# Mutating a nanobody against angiotensin-converting enzyme 2

The target, listed as angiotensin-converting enzyme 2 from Mesangiospermae: MGDSSASYIHMVQHLIEKCLIFNMTKEECMEALSKHANIEPVITSTVWNELEKENKEFFEAYAQSKSKDDRMSEEETSQMIQKMISKSSKDTDD

The starting nanobody, numbered sequentially along its chain: EVQLVESGGGVVQPGGSLRLSCVASRISSSLYLMAWYRQTPGNQRDWLATIMFLDDTEYADSVKGRFTVSRDNAKNTVYLQMNSLRPEDTALYYCRDKVFKYWGQGTLVTVSS

This is the structural model for those sequences.
Amino acid sequence: MGDSSASYIHMVQHLIEKCLIFNMTKEECMEALSKHANIEPVITSTVWNELEKENKEFFEAYAQSKSKDDRMSEEETSQMIQKMISKSSKDTDD
Amino acid sequence: EVQLVESGGGVVQPGGSLRLSCVASRISSSLYLMAWYRQTPGNQRDWLATIMFLDDTEYADSVKGRFTVSRDNAKNTVYLQMNSLRPEDTALYYCRDKVFKYWGQGTLVTVSS
């Protein structure tokens, strides 16, 4: 039996992964996904926390990172999220 | 300081296979959001494949079905398995850490008869 909840959680995870690529904090990711994808912040927080639990070494290194120069503008963030929701045909994130 | 090291390049005949490896120099690094690119002289680096958490993968259309990216977390290594190689695949191949923005120096793949 297909489960649309599992598909939704996988989408949220993919969006979080993109947020990590752009060096966003958990709070920034919660705000961006709420604003641009209508995802309840509690859902984003829950998925983020589960990723943290399973990948502690990565997230420890990530939290110590101070590179904020790679962060996207609000407009770039909106465009990235819209592309992922619409299933754009290309990933050229460099 | 983290350094990415690619290996496994070489000369292979058309239709052949190679497996490239990408290893981080520091054992405490995690290679979770990693990508492979390639570059020919005079051109931009072309994205090929990305591997993410839970081994989710994405591929460029030009390599889908022929290339496979994978990860061995115990060895802190990401692989690119390249099958059915063509002369057009001749390039310098790079891995990249997409989060911390590191590039390797590249490993050369030459496909010629």

Every structure and binding outcome here is a computed prediction, with no measurement behind it.

## Methionine 52 to phenylalanine, phenylalanine 53 to leucine

If we introduce these two CDR2 mutations, should we expect the binder to improve? Yes, improvement is expected, and both carry forward. Phe52 keeps methionine's contacts with the target's His14 and Glu17 and also reaches Lys18. Leu53 retains a backbone hydrogen bond to Glu17 but gives up broad packing, including target Leu20 and Phe58. The wider ring at 52 may compensate, though neither mutation is tested alone.

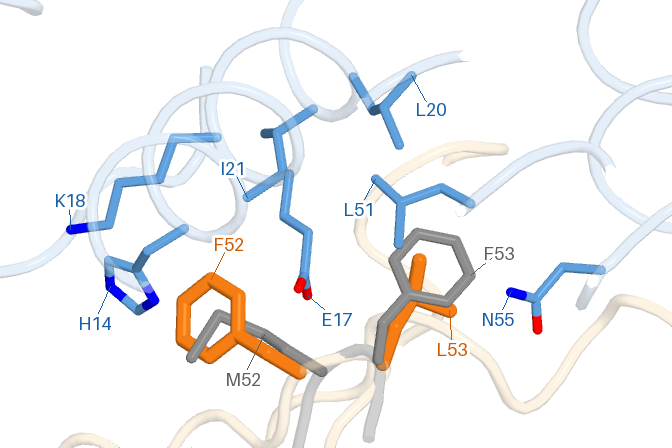
Positions 52 and 53 near target His14, Glu17, Lys18 and Leu20, with old side chains gray, new ones orange and target residues blue. These views use one predicted model apiece and draw its polar contacts as dashes; the text follows the consensus of the predictions, so the two can differ.

## Serine 28 to asparagine, phenylalanine 100 to tyrosine

Does this pair tend to improve or spoil predicted binding? It tends to spoil it. Neither residue at CDR1 position 28 holds a steady contact. In CDR3, Phe100 packs against the target's Phe58, Ala61, Tyr62 and Ser65. Tyrosine hydrogen-bonds to the Tyr62 backbone but packs only against Ser65, probably a poor exchange.

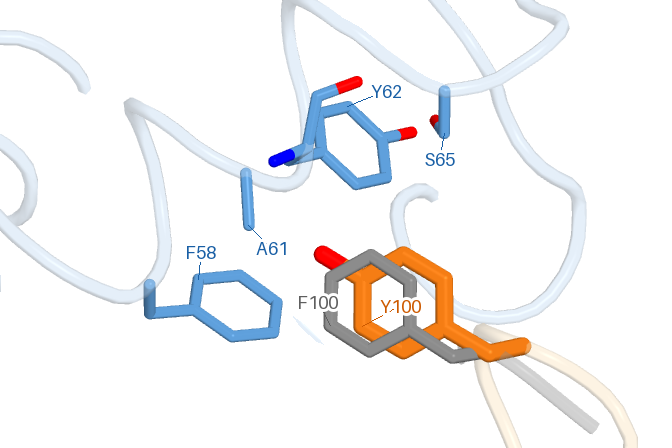
Phenylalanine 100 to tyrosine, beside target Phe58, Ala61, Tyr62 and Ser65.

## Leucine 54 to aspartate, phenylalanine 100 to leucine

What is the modelled consequence of these mutations? Greatly reduced binding, with no reliable placement on the target. Binder Leu54 previously rested against target Gln13. Aspartate could be repelled by nearby Glu17, while leucine at 100 may underfill the ring's site; either could be responsible.

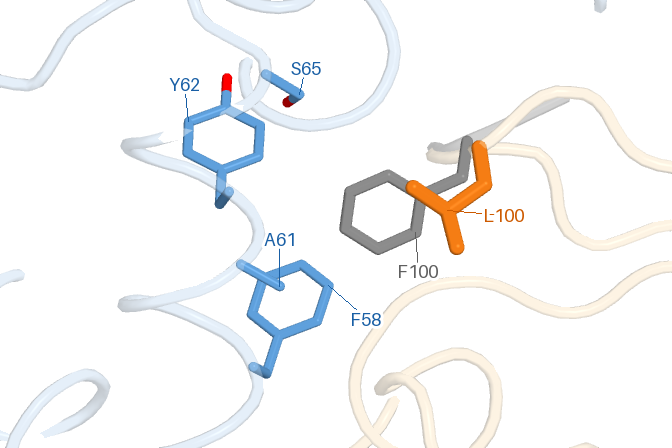
Phenylalanine 100 to leucine, overlaid on the earlier pose beside target Phe58 and Tyr62.

## Aspartate 56 to arginine

Would this design be expected to bind better or worse than the best design so far? About the same, so it is not kept. CDR2's Asp56 hydrogen-bonds to target His10; arginine instead bonds to and lies against His14, and forms a salt bridge with Glu17. However, the binder's Phe52 and Glu58 lose their His14 contacts, so gains and losses may cancel.

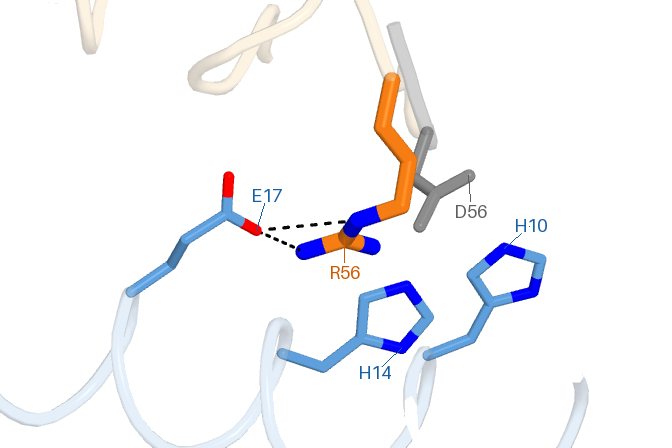
Aspartate 56 to arginine, with target His10, His14 and Glu17.

## Serine 29 to threonine, valine 99 to leucine

Do these mutations compromise recognition of the target? Yes, severely in the prediction, which finds no convincing pose. Binder Ser29 and Val99 both touch target Phe58 beforehand, and Val99 also meets Tyr62. Each replacement adds just one carbon, suggesting a tight fit at one or both positions.

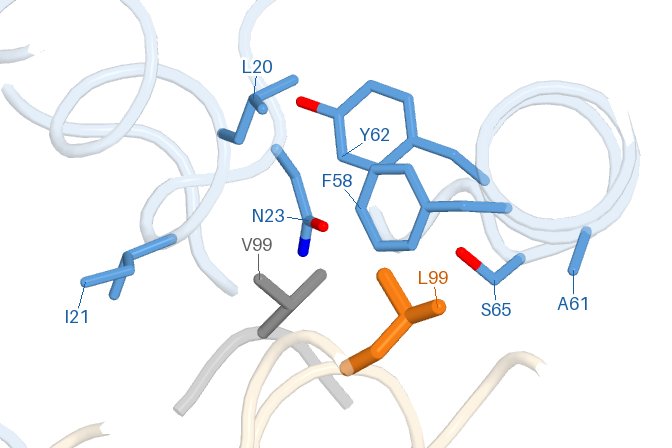
Valine 99 to leucine, near target Leu20, Phe58 and Tyr62.

## Lysine 98 to asparagine, phenylalanine 100 to valine

Should we expect improvement from these CDR3 mutations? No, expect a steep decline, with the binder's position left uncertain. Lys98 lies against the target's Ile21 and Asp93, where a long, positive side chain suits both neighbors. Asparagine lacks that reach and charge, and valine lacks Phe100's broad face. Both losses could matter.

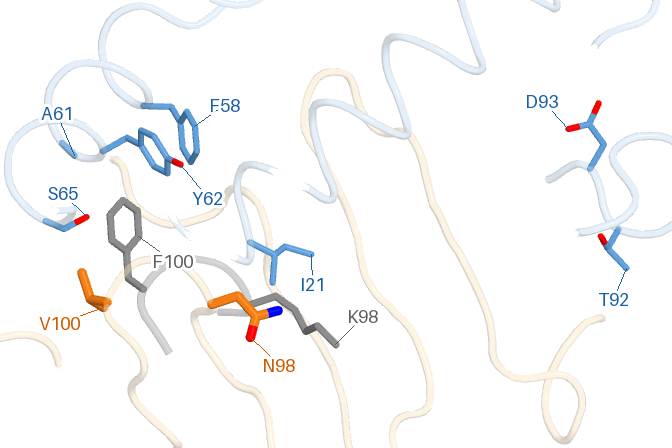
Lysine 98 to asparagine and phenylalanine 100 to valine, with target Ile21, Asp93, Phe58 and Tyr62.

## Leucine 33 to arginine

Is this mutation likely to help or harm binding? It is predicted to do great harm, leaving no dependable pose. Leu33 in CDR1 sits against target Leu20. Arginine probably forces a long, charged group into a hydrophobic contact, where shedding its water is costly.

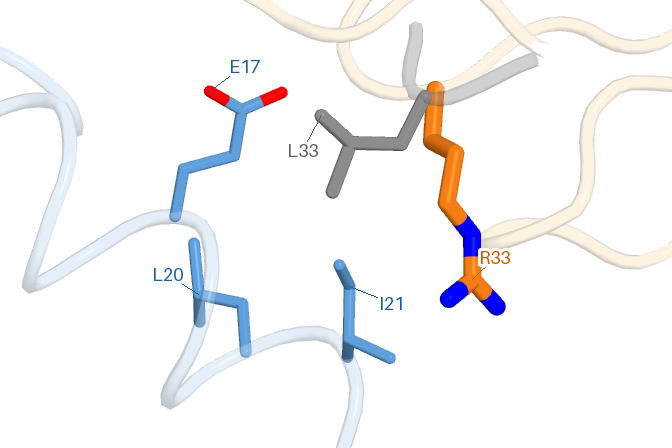
Leucine 33 to arginine, near target Glu17, Leu20 and Ile21.

## Phenylalanine 100 to tyrosine

What does this mutation do to computed binding on its own? It reduces it. Tyr100 only grazes the target's Phe58, Ala61, Tyr62 and Ser65, where phenylalanine packs closely. The hydroxyl apparently keeps the ring from settling, which could also account for the earlier decline alongside Asn28.

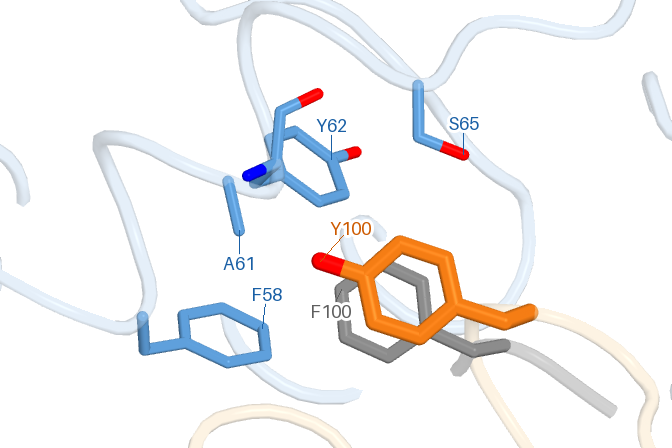
Phenylalanine 100 to tyrosine, facing target Phe58, Ala61, Tyr62 and Ser65.

## Leucine 54 to threonine

Is this design modelled to bind better or worse than the best design so far? Better, and it carries forward. Thr54 preserves leucine's contact with target Gln13 and adds a hydrogen bond to Glu17. A small, uncharged hydrogen-bond donor seems well suited to this polar stretch of helix.

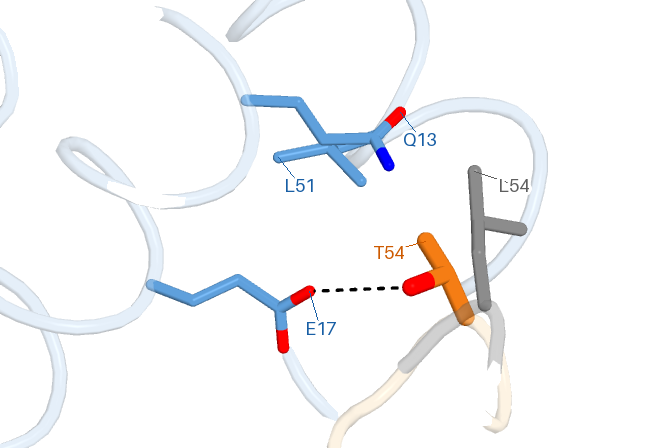
Leucine 54 to threonine, with target Gln13 and Glu17.

## Leucine 31 to lysine, aspartate 56 to arginine

Does this pair compromise recognition? No, predicted recognition improves, and both mutations are kept. Lys31 brushes the target's Asn55 and Phe58, where leucine had no lasting contact. Position 56 trades its bond to target His10 for packing against His14.

Elsewhere, binder Thr54 gains packing and a backbone hydrogen bond with Glu17, and Val99 gains a backbone bond to target Asn23. Binder Tyr32 and Leu53 lose packing against Phe58 and Glu17, respectively. Arg56 alone was neutral before Thr54 arrived, so the gain may depend on the combination.

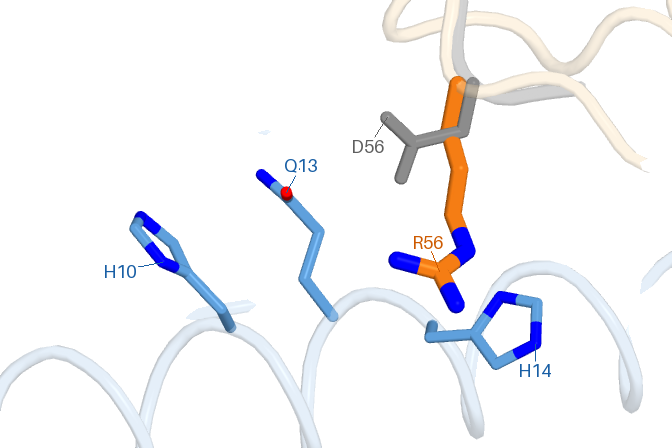
Aspartate 56 to arginine, near target His10, Gln13 and His14.

## Serine 29 to isoleucine, leucine 33 to tryptophan

If we enlarge these two CDR1 residues, should we expect improvement? No, expect a large decline, without a credible pose. Ser29 now only skims target Glu57, while Leu33 rests on target Ile21. Tryptophan may be too bulky despite being hydrophobic, though isoleucine could contribute too.

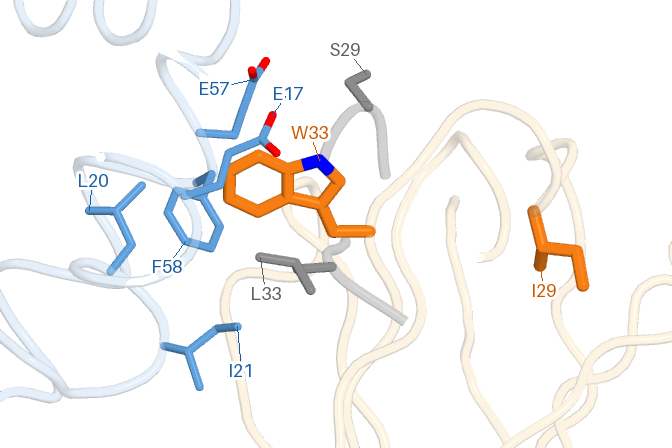
Serine 29 to isoleucine and leucine 33 to tryptophan, with target Leu20, Ile21, Glu57 and Phe58.

## Lysine 31 to valine, phenylalanine 52 to leucine

Do these mutations tend to improve or spoil modelled binding? They tend to spoil it. Val31 loses lysine's faint contacts, and Leu52 keeps target Glu17 but misses His14 and Lys18. Binder Tyr32 and Leu33 gain target Phe58, yet Lys98 loses its salt bridge to Asp93. Reduced coverage at 52 is a plausible cause, although it is not isolated.

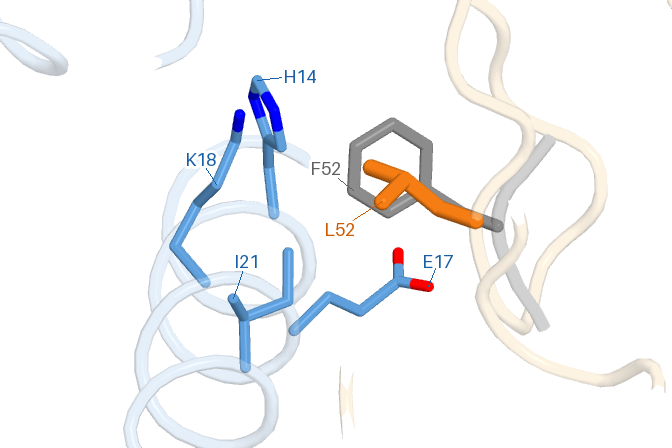
Phenylalanine 52 to leucine, beside target His14, Glu17 and Lys18.

## Threonine 50 to tyrosine, valine 99 to methionine

What is the predicted effect of this pair? Reduced binding, in a shifted pose. Tyr50 reaches target Ile21, where threonine had no steady contact. Met99 keeps target Phe58 and Tyr62 and adds Ala61, but loses Leu20 and the Asn23 bond. Binder Leu33 and Phe52 gain packing, while Glu58 loses its His14 bond and Arg96 and Lys98 lose salt bridges. The added bulk seems to pull polar partners apart.

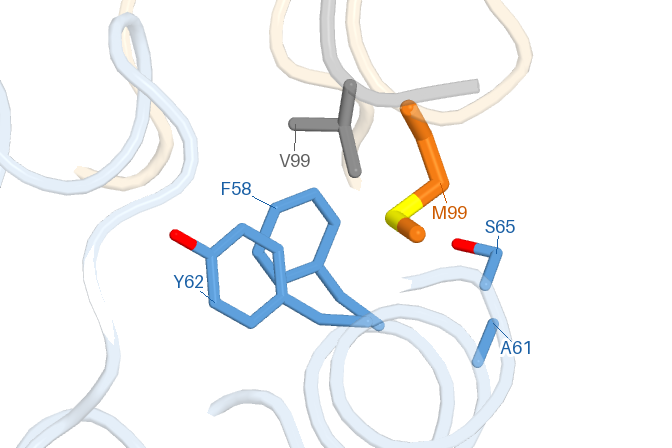
Valine 99 to methionine near target Phe58, Ala61 and Tyr62, with the old binder overlaid on the new pose.

## Leucine 53 to arginine, phenylalanine 100 to leucine

Should this design bind better or worse than the best design so far? Much worse, by prediction, and it docks differently. Leu53 packs against target Asn55 and Phe58 and bonds through its backbone to Glu17. Arginine instead forms a salt bridge with target Glu54 and a hydrogen bond with Asn55, while Leu100 has no stable contact. The new polar links apparently cannot replace the lost packing.

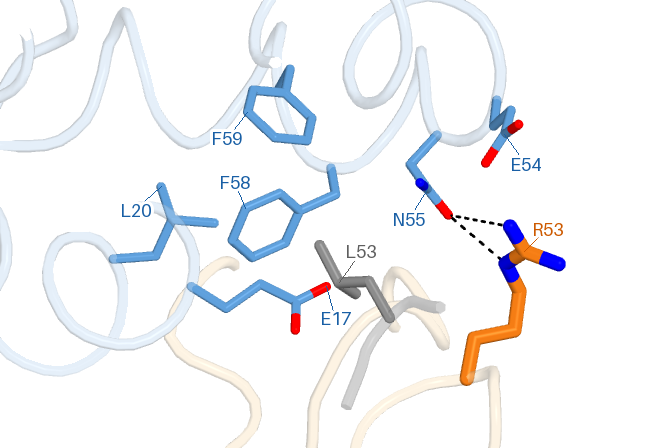
Leucine 53 to arginine, with target Glu17, Glu54, Asn55 and Phe58.

## Arginine 56 to proline

Does proline here compromise recognition? Yes, predicted recognition suffers. Arginine's packing against target His14 disappears, and contact with Glu17 passes from binder Thr54 to Leu53. Proline has little reach and restricts the backbone, so it may also disturb CDR2.

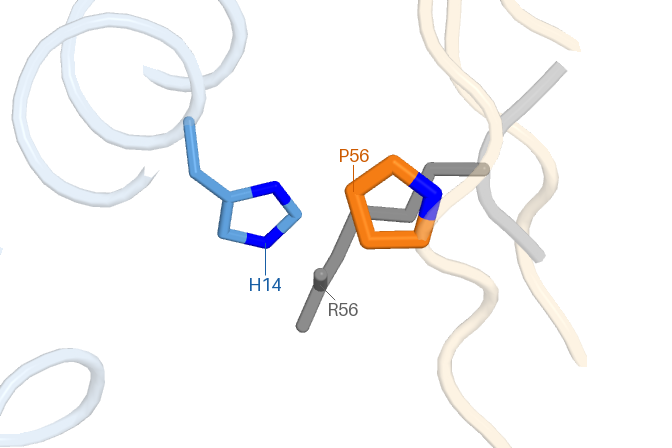
Arginine 56 to proline, beside target His14.

## Serine 28 to glycine, phenylalanine 52 to tyrosine

Should we expect these mutations to improve the binder? No, expect no meaningful change, so neither is kept. Gly28 gives up a slight contact with target Glu57. Tyr52 still packs against Glu17 and hydrogen-bonds to Lys18, but loses His14, and binder Lys98 loses its Asp93 salt bridge. The new bond may offset those losses.

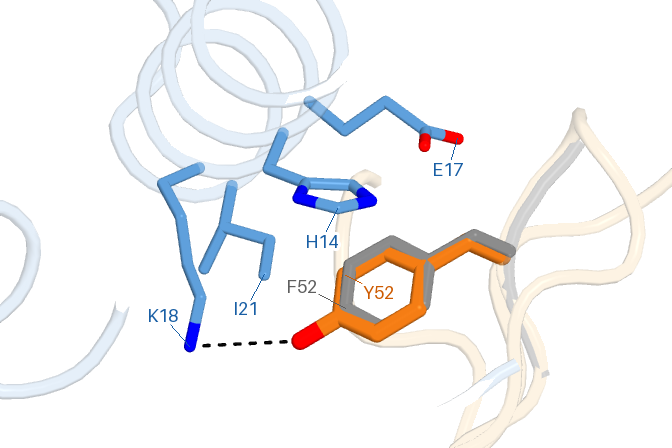
Phenylalanine 52 to tyrosine, with target His14, Glu17 and Lys18.

## What the target wants from a binder

The best design overall carries Lys31, Phe52, Leu53, Thr54 and Arg56. It is predicted to bind far better than the starting nanobody, with a moderately confident interface.

Its sequence: EVQLVESGGGVVQPGGSLRLSCVASRISSSKYLMAWYRQTPGNQRDWLATIFLTDRTEYADSVKGRFTVSRDNAKNTVYLQMNSLRPEDTALYYCRDKVFKYWGQGTLVTVSS

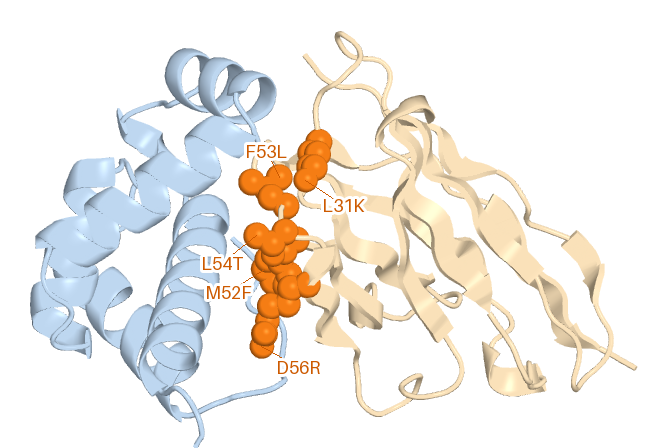
The final complex, with the target pale blue, the binder pale orange and mutated side chains as orange spheres.

The predictions favor closely fitted hydrophobic side chains against the target's Leu20, Ile21, Phe58 and Tyr62: the binder's Leu33, Val99 and Phe100. Along target Gln13, His14, Glu17 and Lys18, they favor an aromatic ring at binder position 52 and a small hydrogen-bond donor at 54, accompanied by Leu53, Arg56 and Glu58. The binder's positive Arg96, Lys98 and Lys101 complement the target's acidic loop of Asp91, Asp93 and Asp94.

The predictions argue against arginine at 33, proline at 56 and tyrosine at 100. Extra bulk at 29, 33 or 99 and smaller residues at 100 also fare poorly, though only in paired mutations. New hydrogen bonds look most useful when the existing packing survives.